Side-chain swaps in a nanobody modelled against a Bradyrhizobium helix-turn-helix domain-containing protein

Target, a helix-turn-helix domain-containing protein from Bradyrhizobium: MGRRFASLGLDEVERAELTSLASRRSTAQALALRARIILACAVGEQSKVVATRLGIDPDTVGKWRRRFAEHRLGGLWEPRSGTPRCETGTRPS

Starting nanobody, numbered sequentially rather than by an antibody scheme: QVQLVESGGALVQPGGSLRLSCAASGFTDPTATLRWYRQAPGKEREWVAGMNEAIGYISYEDSVKGRFTISRDDARNTVYLQMNSLKPEDTAVYYCNVRGRRNYWGQGTQVTVSS

Predicted structure:
Amino acid sequence: MGRRFASLGLDEVERAELTSLASRRSTAQALALRARIILACAVGEQSKVVATRLGIDPDTVGKWRRRFAEHRLGGLWEPRSGTPRCETGTRPS
Amino acid sequence: QVQLVESGGALVQPGGSLRLSCAASGFTDPTATLRWYRQAPGKEREWVAGMNEAIGYISYEDSVKGRFTISRDDARNTVYLQMNSLKPEDTAVYYCNVRGRRNYWGQGTQVTVSS
């Protein structure tokens, strides 16, 4: 049984914002994937089901759900420069 | 202790322009989504525009596209709504919204477009 995650509380405006990000041709592939992850989680799919459907690790689904719960759209940002960074673990919750 | 204060609302003639400002204080999340909403008399509050520079997001409600522009000034912690080619149906109280973990709202500024 997969671990339960907190409700995202996605409102209609946020759904439209995420849908736009997921569908725009100018959206970076990583950001579009993250938007799709959040949209899938918002309809109540378990992280493992979302991960299987999208071809990604369940821990990745959990990461982006948690970041969205904390920072909403801004939580989906991550630098792609290749510069080493701590993404979690040492940051204040 | 987040405070949002809108200003710039006025009475203008159709075809005129206004620039609304929203000064934010007590808020330090530069990745938050900034939005404008409006509420006409007897109607529900409706979304008008939104932006999030961290992820490169800017979007507008269809009826204001090409006429309204959302922007921000990081140095002054202020978000703007430039409104051009104003129409009577744009008459409303305009609200600034910051979407972080919580929604934060200003008190609104009245825009009236009338001859």

All structures described here were computed, and every effect on binding is a prediction from interface scoring rather than an experimental result.

Design 1. The swap Y57L, in CDR2 of the nanobody, scored level with the parent sequence, meaning the best sequence so far and here the starting one. Y57 had packed against the target's helical residues E17 and L21. Leucine kept the contact with E17 but not with L21, and the nanobody's framework residue Y37 lost its packing on target V13. The aromatic ring therefore seemed dispensable, although removing it brought no benefit in this sequence, and the swap was not kept.

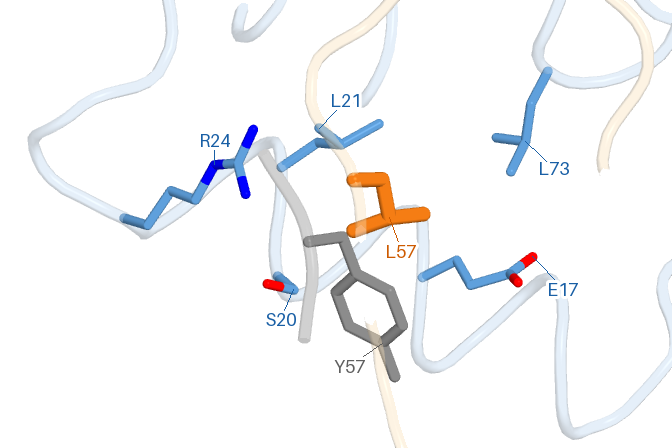
Y57L near target E17, L21 and R24, with the old side chain in gray, the new one in orange and the target's residues in blue. Dashes in these pictures mark polar contacts in a single prediction; some don't hold up in repeat predictions, and the text doesn't count them.

Design 2. With T33V in CDR1, the nanobody scored far below the parent sequence. T33 had only grazed target E17 and L73, yet the valine variant could not be placed on the target with confidence. Valine has nearly the shape of threonine but carries a methyl group in place of the hydroxyl. The hydroxyl may have mattered to the loop or to its polar surroundings, though the sparse contacts did not explain so large an effect.

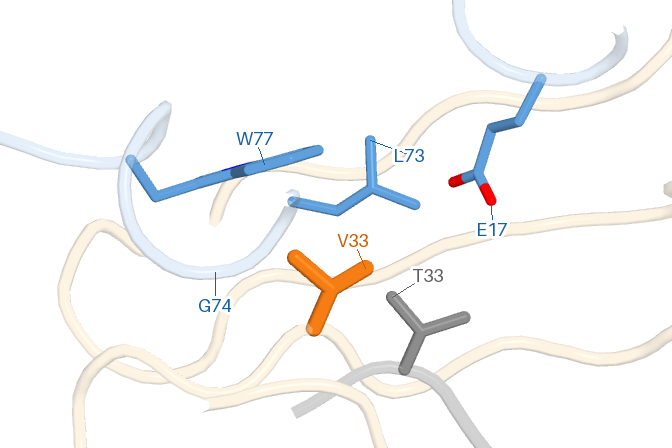
T33V with target E17, L73, G74 and W77.

Design 3. N52Y, in CDR2, scored far below the parent sequence. The asparagine had sat at the edge of contact with target L73 and G74, and no reliable complex was predicted once it became tyrosine. A large ring may not have fitted where the nanobody approached this stretch of the target. Asparagine also often supports turns through local hydrogen bonds, so a disturbed CDR2 was another possibility.

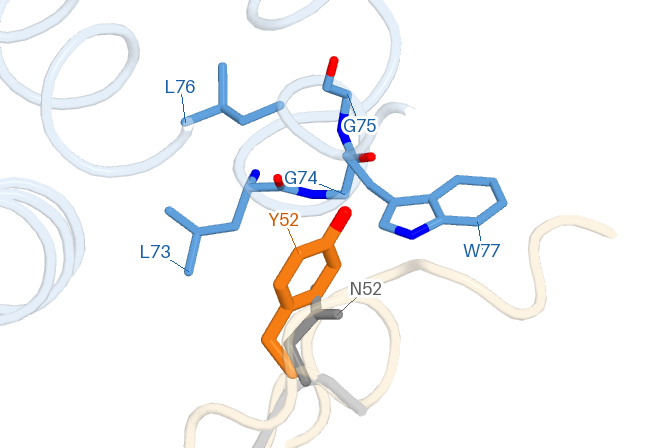
N52Y overlaid on the parent's pose, beside target L73, G74, L76 and W77.

Design 4. The CDR2 swap I55M left the design scoring far below the parent sequence. I55 had packed into a hydrophobic patch formed by target L21, L31, L73 and W77. Methionine kept L73 and W77 and touched G74, but gave up L21 and L31. Elsewhere, the nanobody's R35 changed salt-bridge partners from target E17 to E14. Hydrophobicity alone was evidently not enough, and the compact, branched isoleucine probably filled the patch better than a flexible, unbranched chain.

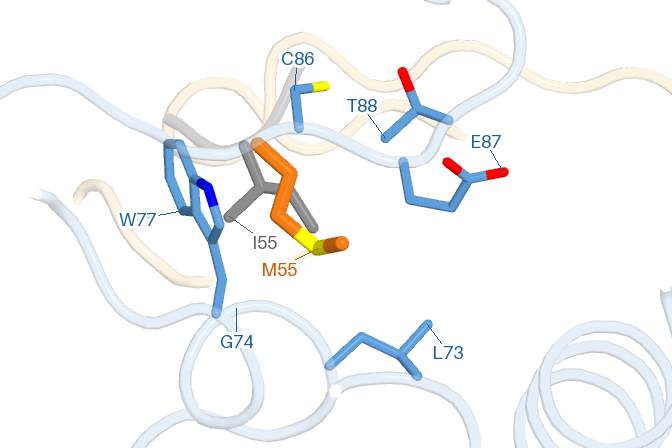
I55M with target L73, G74 and W77, the parent nanobody overlaid on the variant's pose.

Design 5. D29L, in CDR1, scored far below the parent sequence. D29 had made only marginal contact with target H71, and the leucine variant had no dependable binding pose. That contact was too slight to account for the result. The aspartate may have helped to shape CDR1, or a hydrophobic side chain may have been poorly suited to this peripheral position.

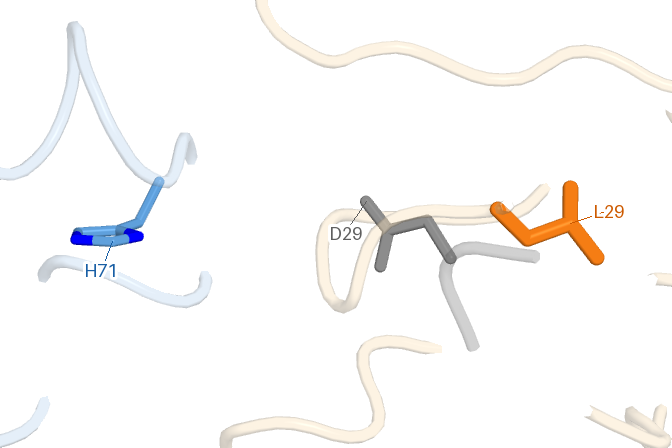
D29L and target H71.

Design 6. After A54D in CDR2, the nanobody scored below the parent sequence. A54 had just reached target W77, whereas aspartate packed against it and formed a salt bridge with target R85. At the same time, the neighbouring nanobody residue I55 lost its contact with target L21. The new ion pair thus gave no net gain, possibly because it was offset by the cost of stripping water from a carboxylate beside the hydrophobic patch.

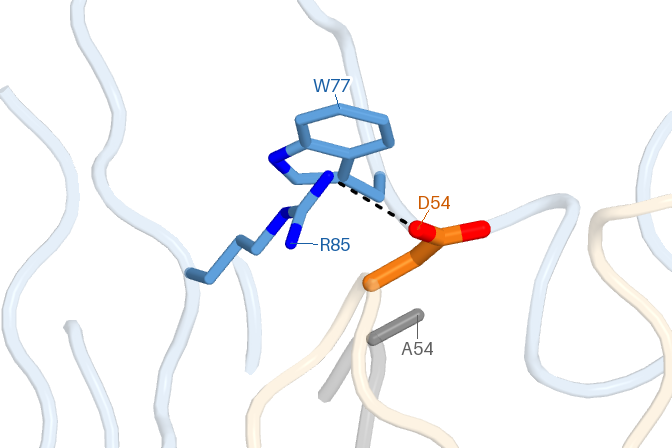
A54D with target W77 and R85.

Design 7. Y57M scored about the same as the parent sequence. Like tyrosine, methionine packed on target E17, but its other partner was L73 instead of L21. The nanobody also lost the packing of Y37 on target V13 and of I55 on target L21. Together with design 1, this suggested that position 57 accepted uncharged, largely hydrophobic side chains of several shapes. The starting sequence remained the parent.

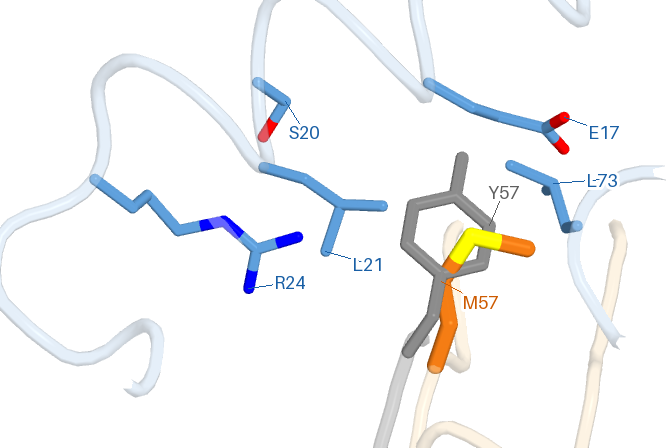
Y57M among target E17, L21, R24 and L73.

Design 8. The variant carrying G56A in CDR2 scored below the parent sequence. G56 had lightly touched target R24, while alanine held no consistent contact with the target and the nanobody shifted its pose. Glycine can adopt backbone angles that are unfavourable for other residues and allows a close approach to a partner. Even a methyl group may therefore have altered the turn next to I55.

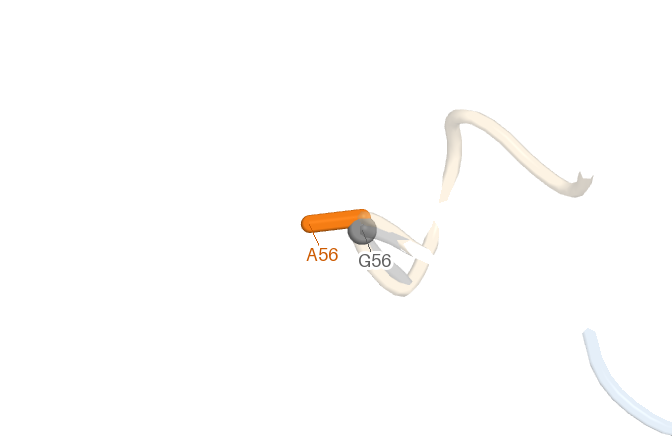
G56A with the parent nanobody overlaid on the variant's pose, where no target residue lies close enough to be drawn.

Design 9. R99L, in CDR3, scored far below the parent sequence. R99 had formed a salt bridge with target E14 and packed against both E14 and R72, although R72 placed a like charge nearby. With leucine, the prediction no longer settled on a credible complex. The swap removed any repulsion from R72 but also removed the ion pair, and the result implied that a long, positive side chain facing E14 mattered much more.

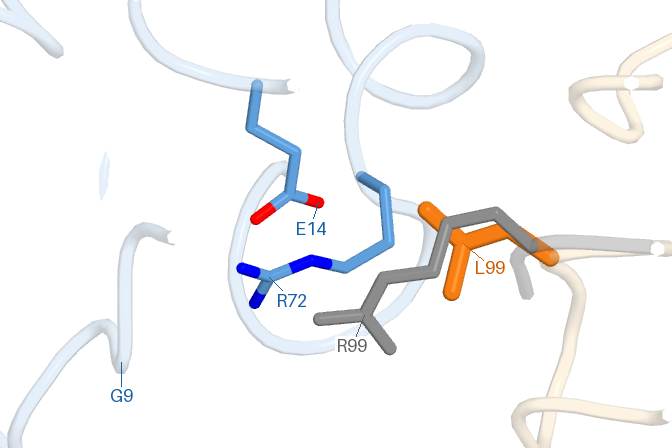
R99L overlaid on the parent's pose, with target G9, E14 and R72.

Design 10. With T31N in CDR1, the design scored below the parent sequence. T31 had packed on target G74, which asparagine only brushed. Because glycine has no side chain, it exposes a patch of backbone that a short, branched residue can cover closely. The more polar asparagine, lacking threonine's methyl group, presumably fitted that surface less well.

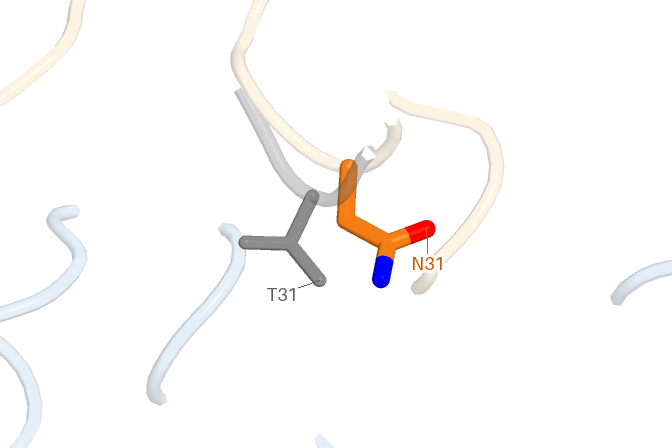
T31N with the parent nanobody overlaid on the variant's pose, and no target residue near enough to be drawn.

Design 11. Y57D scored far below the parent sequence. The tyrosine had rested on target E17 and L21, and the aspartate variant yielded no trustworthy pose. Leucine and methionine had both been tolerated here, so the missing ring was an unlikely cause. More plausibly, aspartate put a negative charge next to E17 while offering little nonpolar surface to L21.

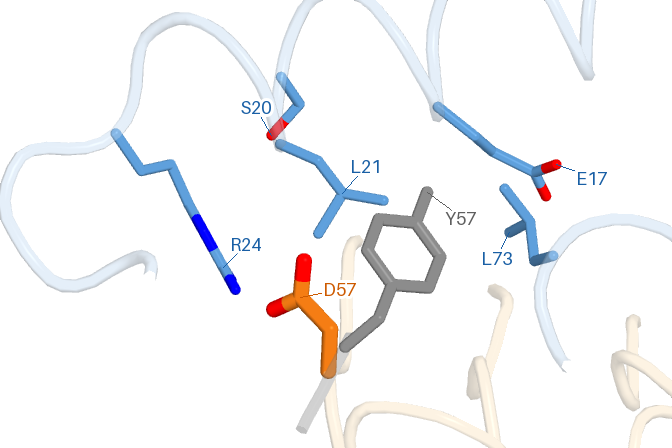
Y57D overlaid on the parent's pose, near target E17, L21 and R24.

Design 12. A54M scored on a par with the parent sequence. Methionine turned the faint contact of A54 with target W77 into full packing, with no other change in contacts. Position 54 thus had room for a longer side chain, and this nonpolar one avoided the penalty seen with aspartate. The extra packing brought no predicted gain, however, and alanine was retained.

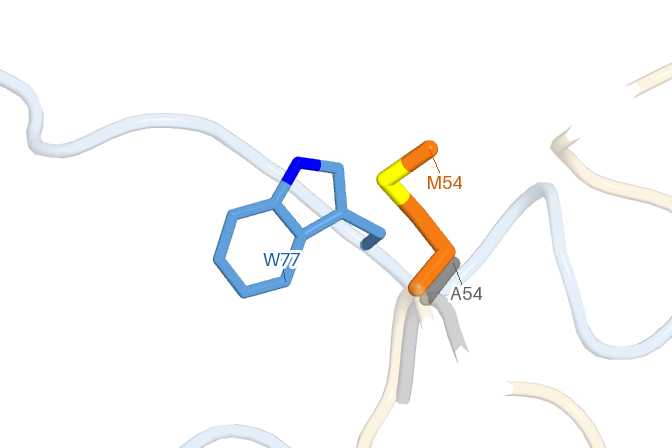
A54M and target W77.

Design 13. R35Y, in CDR1, scored above the parent sequence. R35 had packed on target V13 and formed a salt bridge with E17, whereas tyrosine packed on E17 and hydrogen-bonded to it. Several other contacts changed. The nanobody's T31 gained packing on target W77, Y57 gained a hydrogen bond to E17, and R99 added a salt bridge with D11 and no longer lay close to the like charge of R72. The packing of Y37 on target V13 and of I55 on target L21 was lost. A stiff ring with a hydroxyl may have served E17 better than a flexible cation, although the benefit could also have come from the wider adjustment. R35Y was carried forward into the new parent sequence.

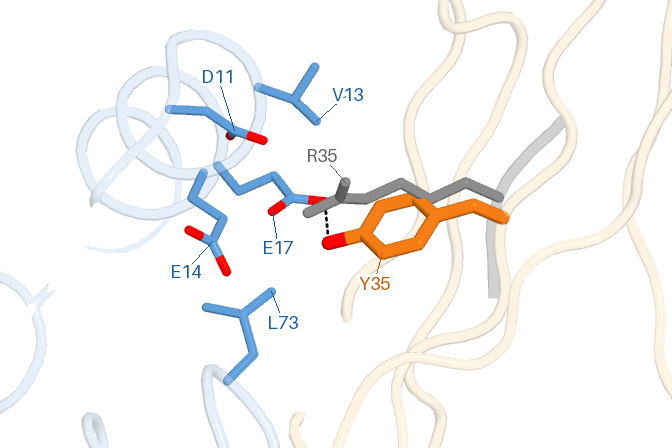
R35Y with target D11, V13, E14, E17 and L73.

Design 14. Made in the R35Y background, I55T scored far below the parent sequence. I55 had been packing on target L31, L73 and W77, and with threonine the nanobody could not be positioned reliably. Threonine keeps the branching of isoleucine but is shorter and polar. Taken with I55M, the result suggested that this patch required both the nonpolar bulk and the shape of isoleucine.

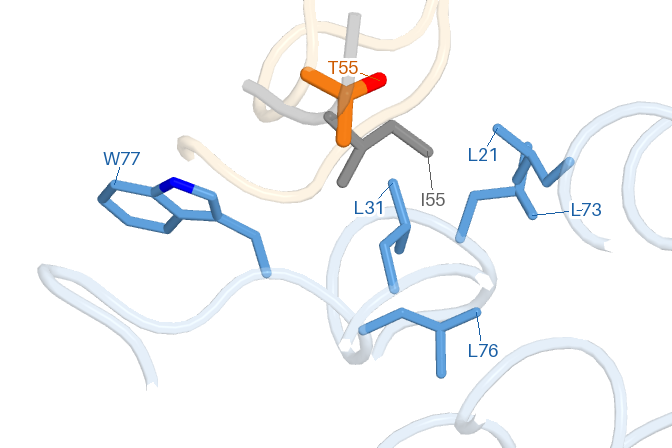
I55T overlaid on the parent's pose, with target L21, L31, L73 and W77.

Design 15. Y57L, now made alongside R35Y, scored above the parent sequence. Y57 had packed on target E17 and hydrogen-bonded to it. Leucine gave up the hydrogen bond but packed on both E17 and L21. The nanobody also gained packing of Y35 on target V13 and a salt bridge from R101 to target E70, a pairing also seen in the starting complex. The same swap had been neutral in design 1, so its value depended on position 35. Possibly, with Y35 supplying a hydrogen bond to E17, position 57 was better spent covering L21, which I55 no longer reached. Y57L joined R35Y in the parent sequence.

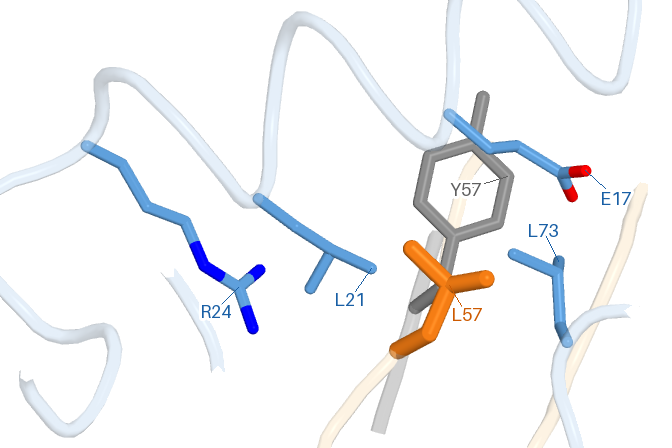
Y57L with target E17, L21, R24 and L73.

Design 16. The CDR1 swap T33D scored far below the parent sequence. T33 had been in slight contact with target E17, L73 and G74, and no convincing complex emerged with aspartate. A carboxylate near E17 could have been repelled, but neutral valine had fared similarly in design 2. Charge was therefore unlikely to be the only constraint at this position.

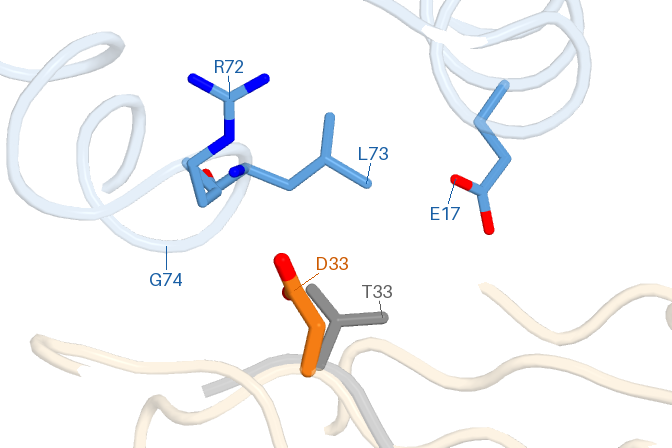
T33D overlaid on the parent's pose, near target E17, R72, L73 and G74.

Design 17. T33I, at the same position, scored far below the parent sequence. The light contacts of threonine with target E17, L73 and G74 were not converted into hydrophobic packing, and the pose instead became uncertain. Valine, aspartate and isoleucine differ in size and polarity, but all lack threonine's hydroxyl. A need for that small, neutral, hydrogen-bonding side chain would fit all three results, although no such bond to the target was seen.

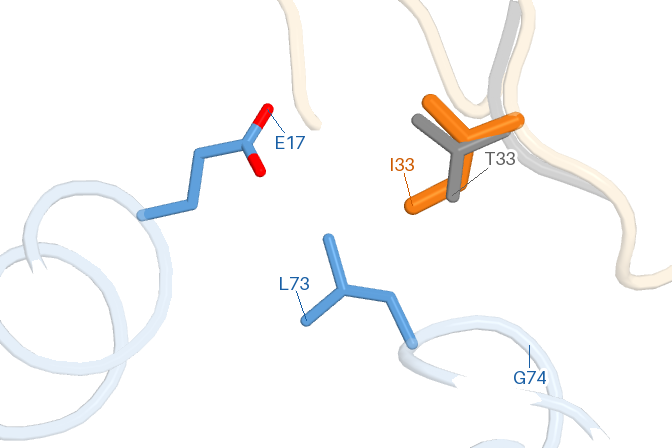
T33I overlaid on the parent's pose, with target E17, L73 and G74.

Design 18. With P30H in CDR1, the nanobody scored about level with the parent sequence. Neither proline nor histidine made a lasting contact with the target. The position appeared to lie outside the interface, and the loop seemed not to depend on proline's rigidity. The swap was not adopted.

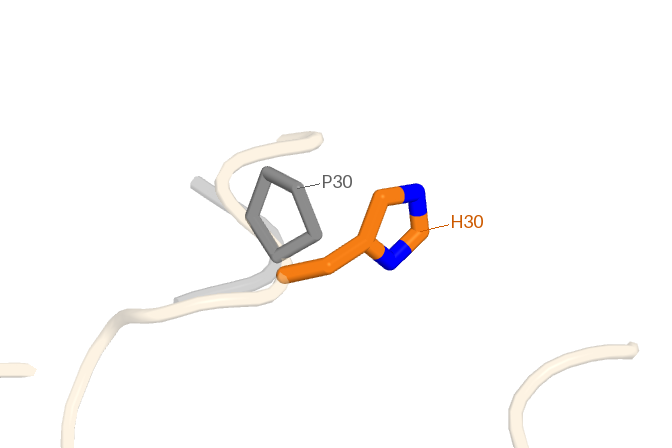
P30H with the parent nanobody overlaid on the variant's pose, and no target residue within drawing distance.

The best sequence overall was design 15, which combined R35Y and Y57L, scored far above the starting nanobody and had a confidently predicted interface.

Final nanobody: QVQLVESGGALVQPGGSLRLSCAASGFTDPTATLYWYRQAPGKEREWVAGMNEAIGLISYEDSVKGRFTISRDDARNTVYLQMNSLKPEDTAVYYCNVRGRRNYWGQGTQVTVSS

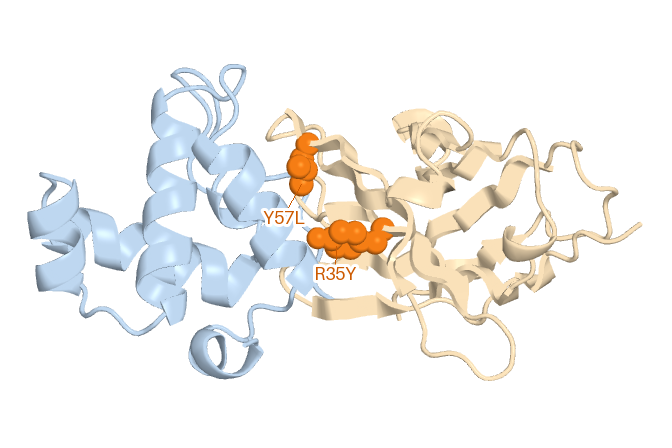
The whole final complex, with the target in pale blue, the nanobody in pale orange and the side chains that differ from the start as orange spheres.

The predictions favoured a binder that matched both the hydrophobic patch and the acidic residues of this target. In the final model, nanobody I55 packed on target L31, L73 and W77, and neither methionine nor threonine could replace it. Beside it, A54 and G56 made backbone hydrogen bonds to target W77 and R24, respectively, with an uncharged residue preferred at 54 and glycine at 56. Nanobody T31 covered target G74 and W77, while F27 and W47 added packing on target T90 and V13.

Around target E17, the preferred pairing was a tyrosine at nanobody position 35, hydrogen-bonding to E17 and packing on V13, with a leucine at 57 spanning E17 and L21. Positive charge was placed in CDR3, where R99 formed salt bridges with target D11 and E14, and R101 paired with E70 and packed on H71. Of those two arginines, only R99 was tested by a swap.

The predictions disfavoured aspartate at nanobody positions 33, 54 and 57, asparagine in place of T31, and leucine in place of R99. They also favoured leaving D29, T33 and N52 unchanged, since every swap tried at those positions carried a large penalty despite their slight contact with the target.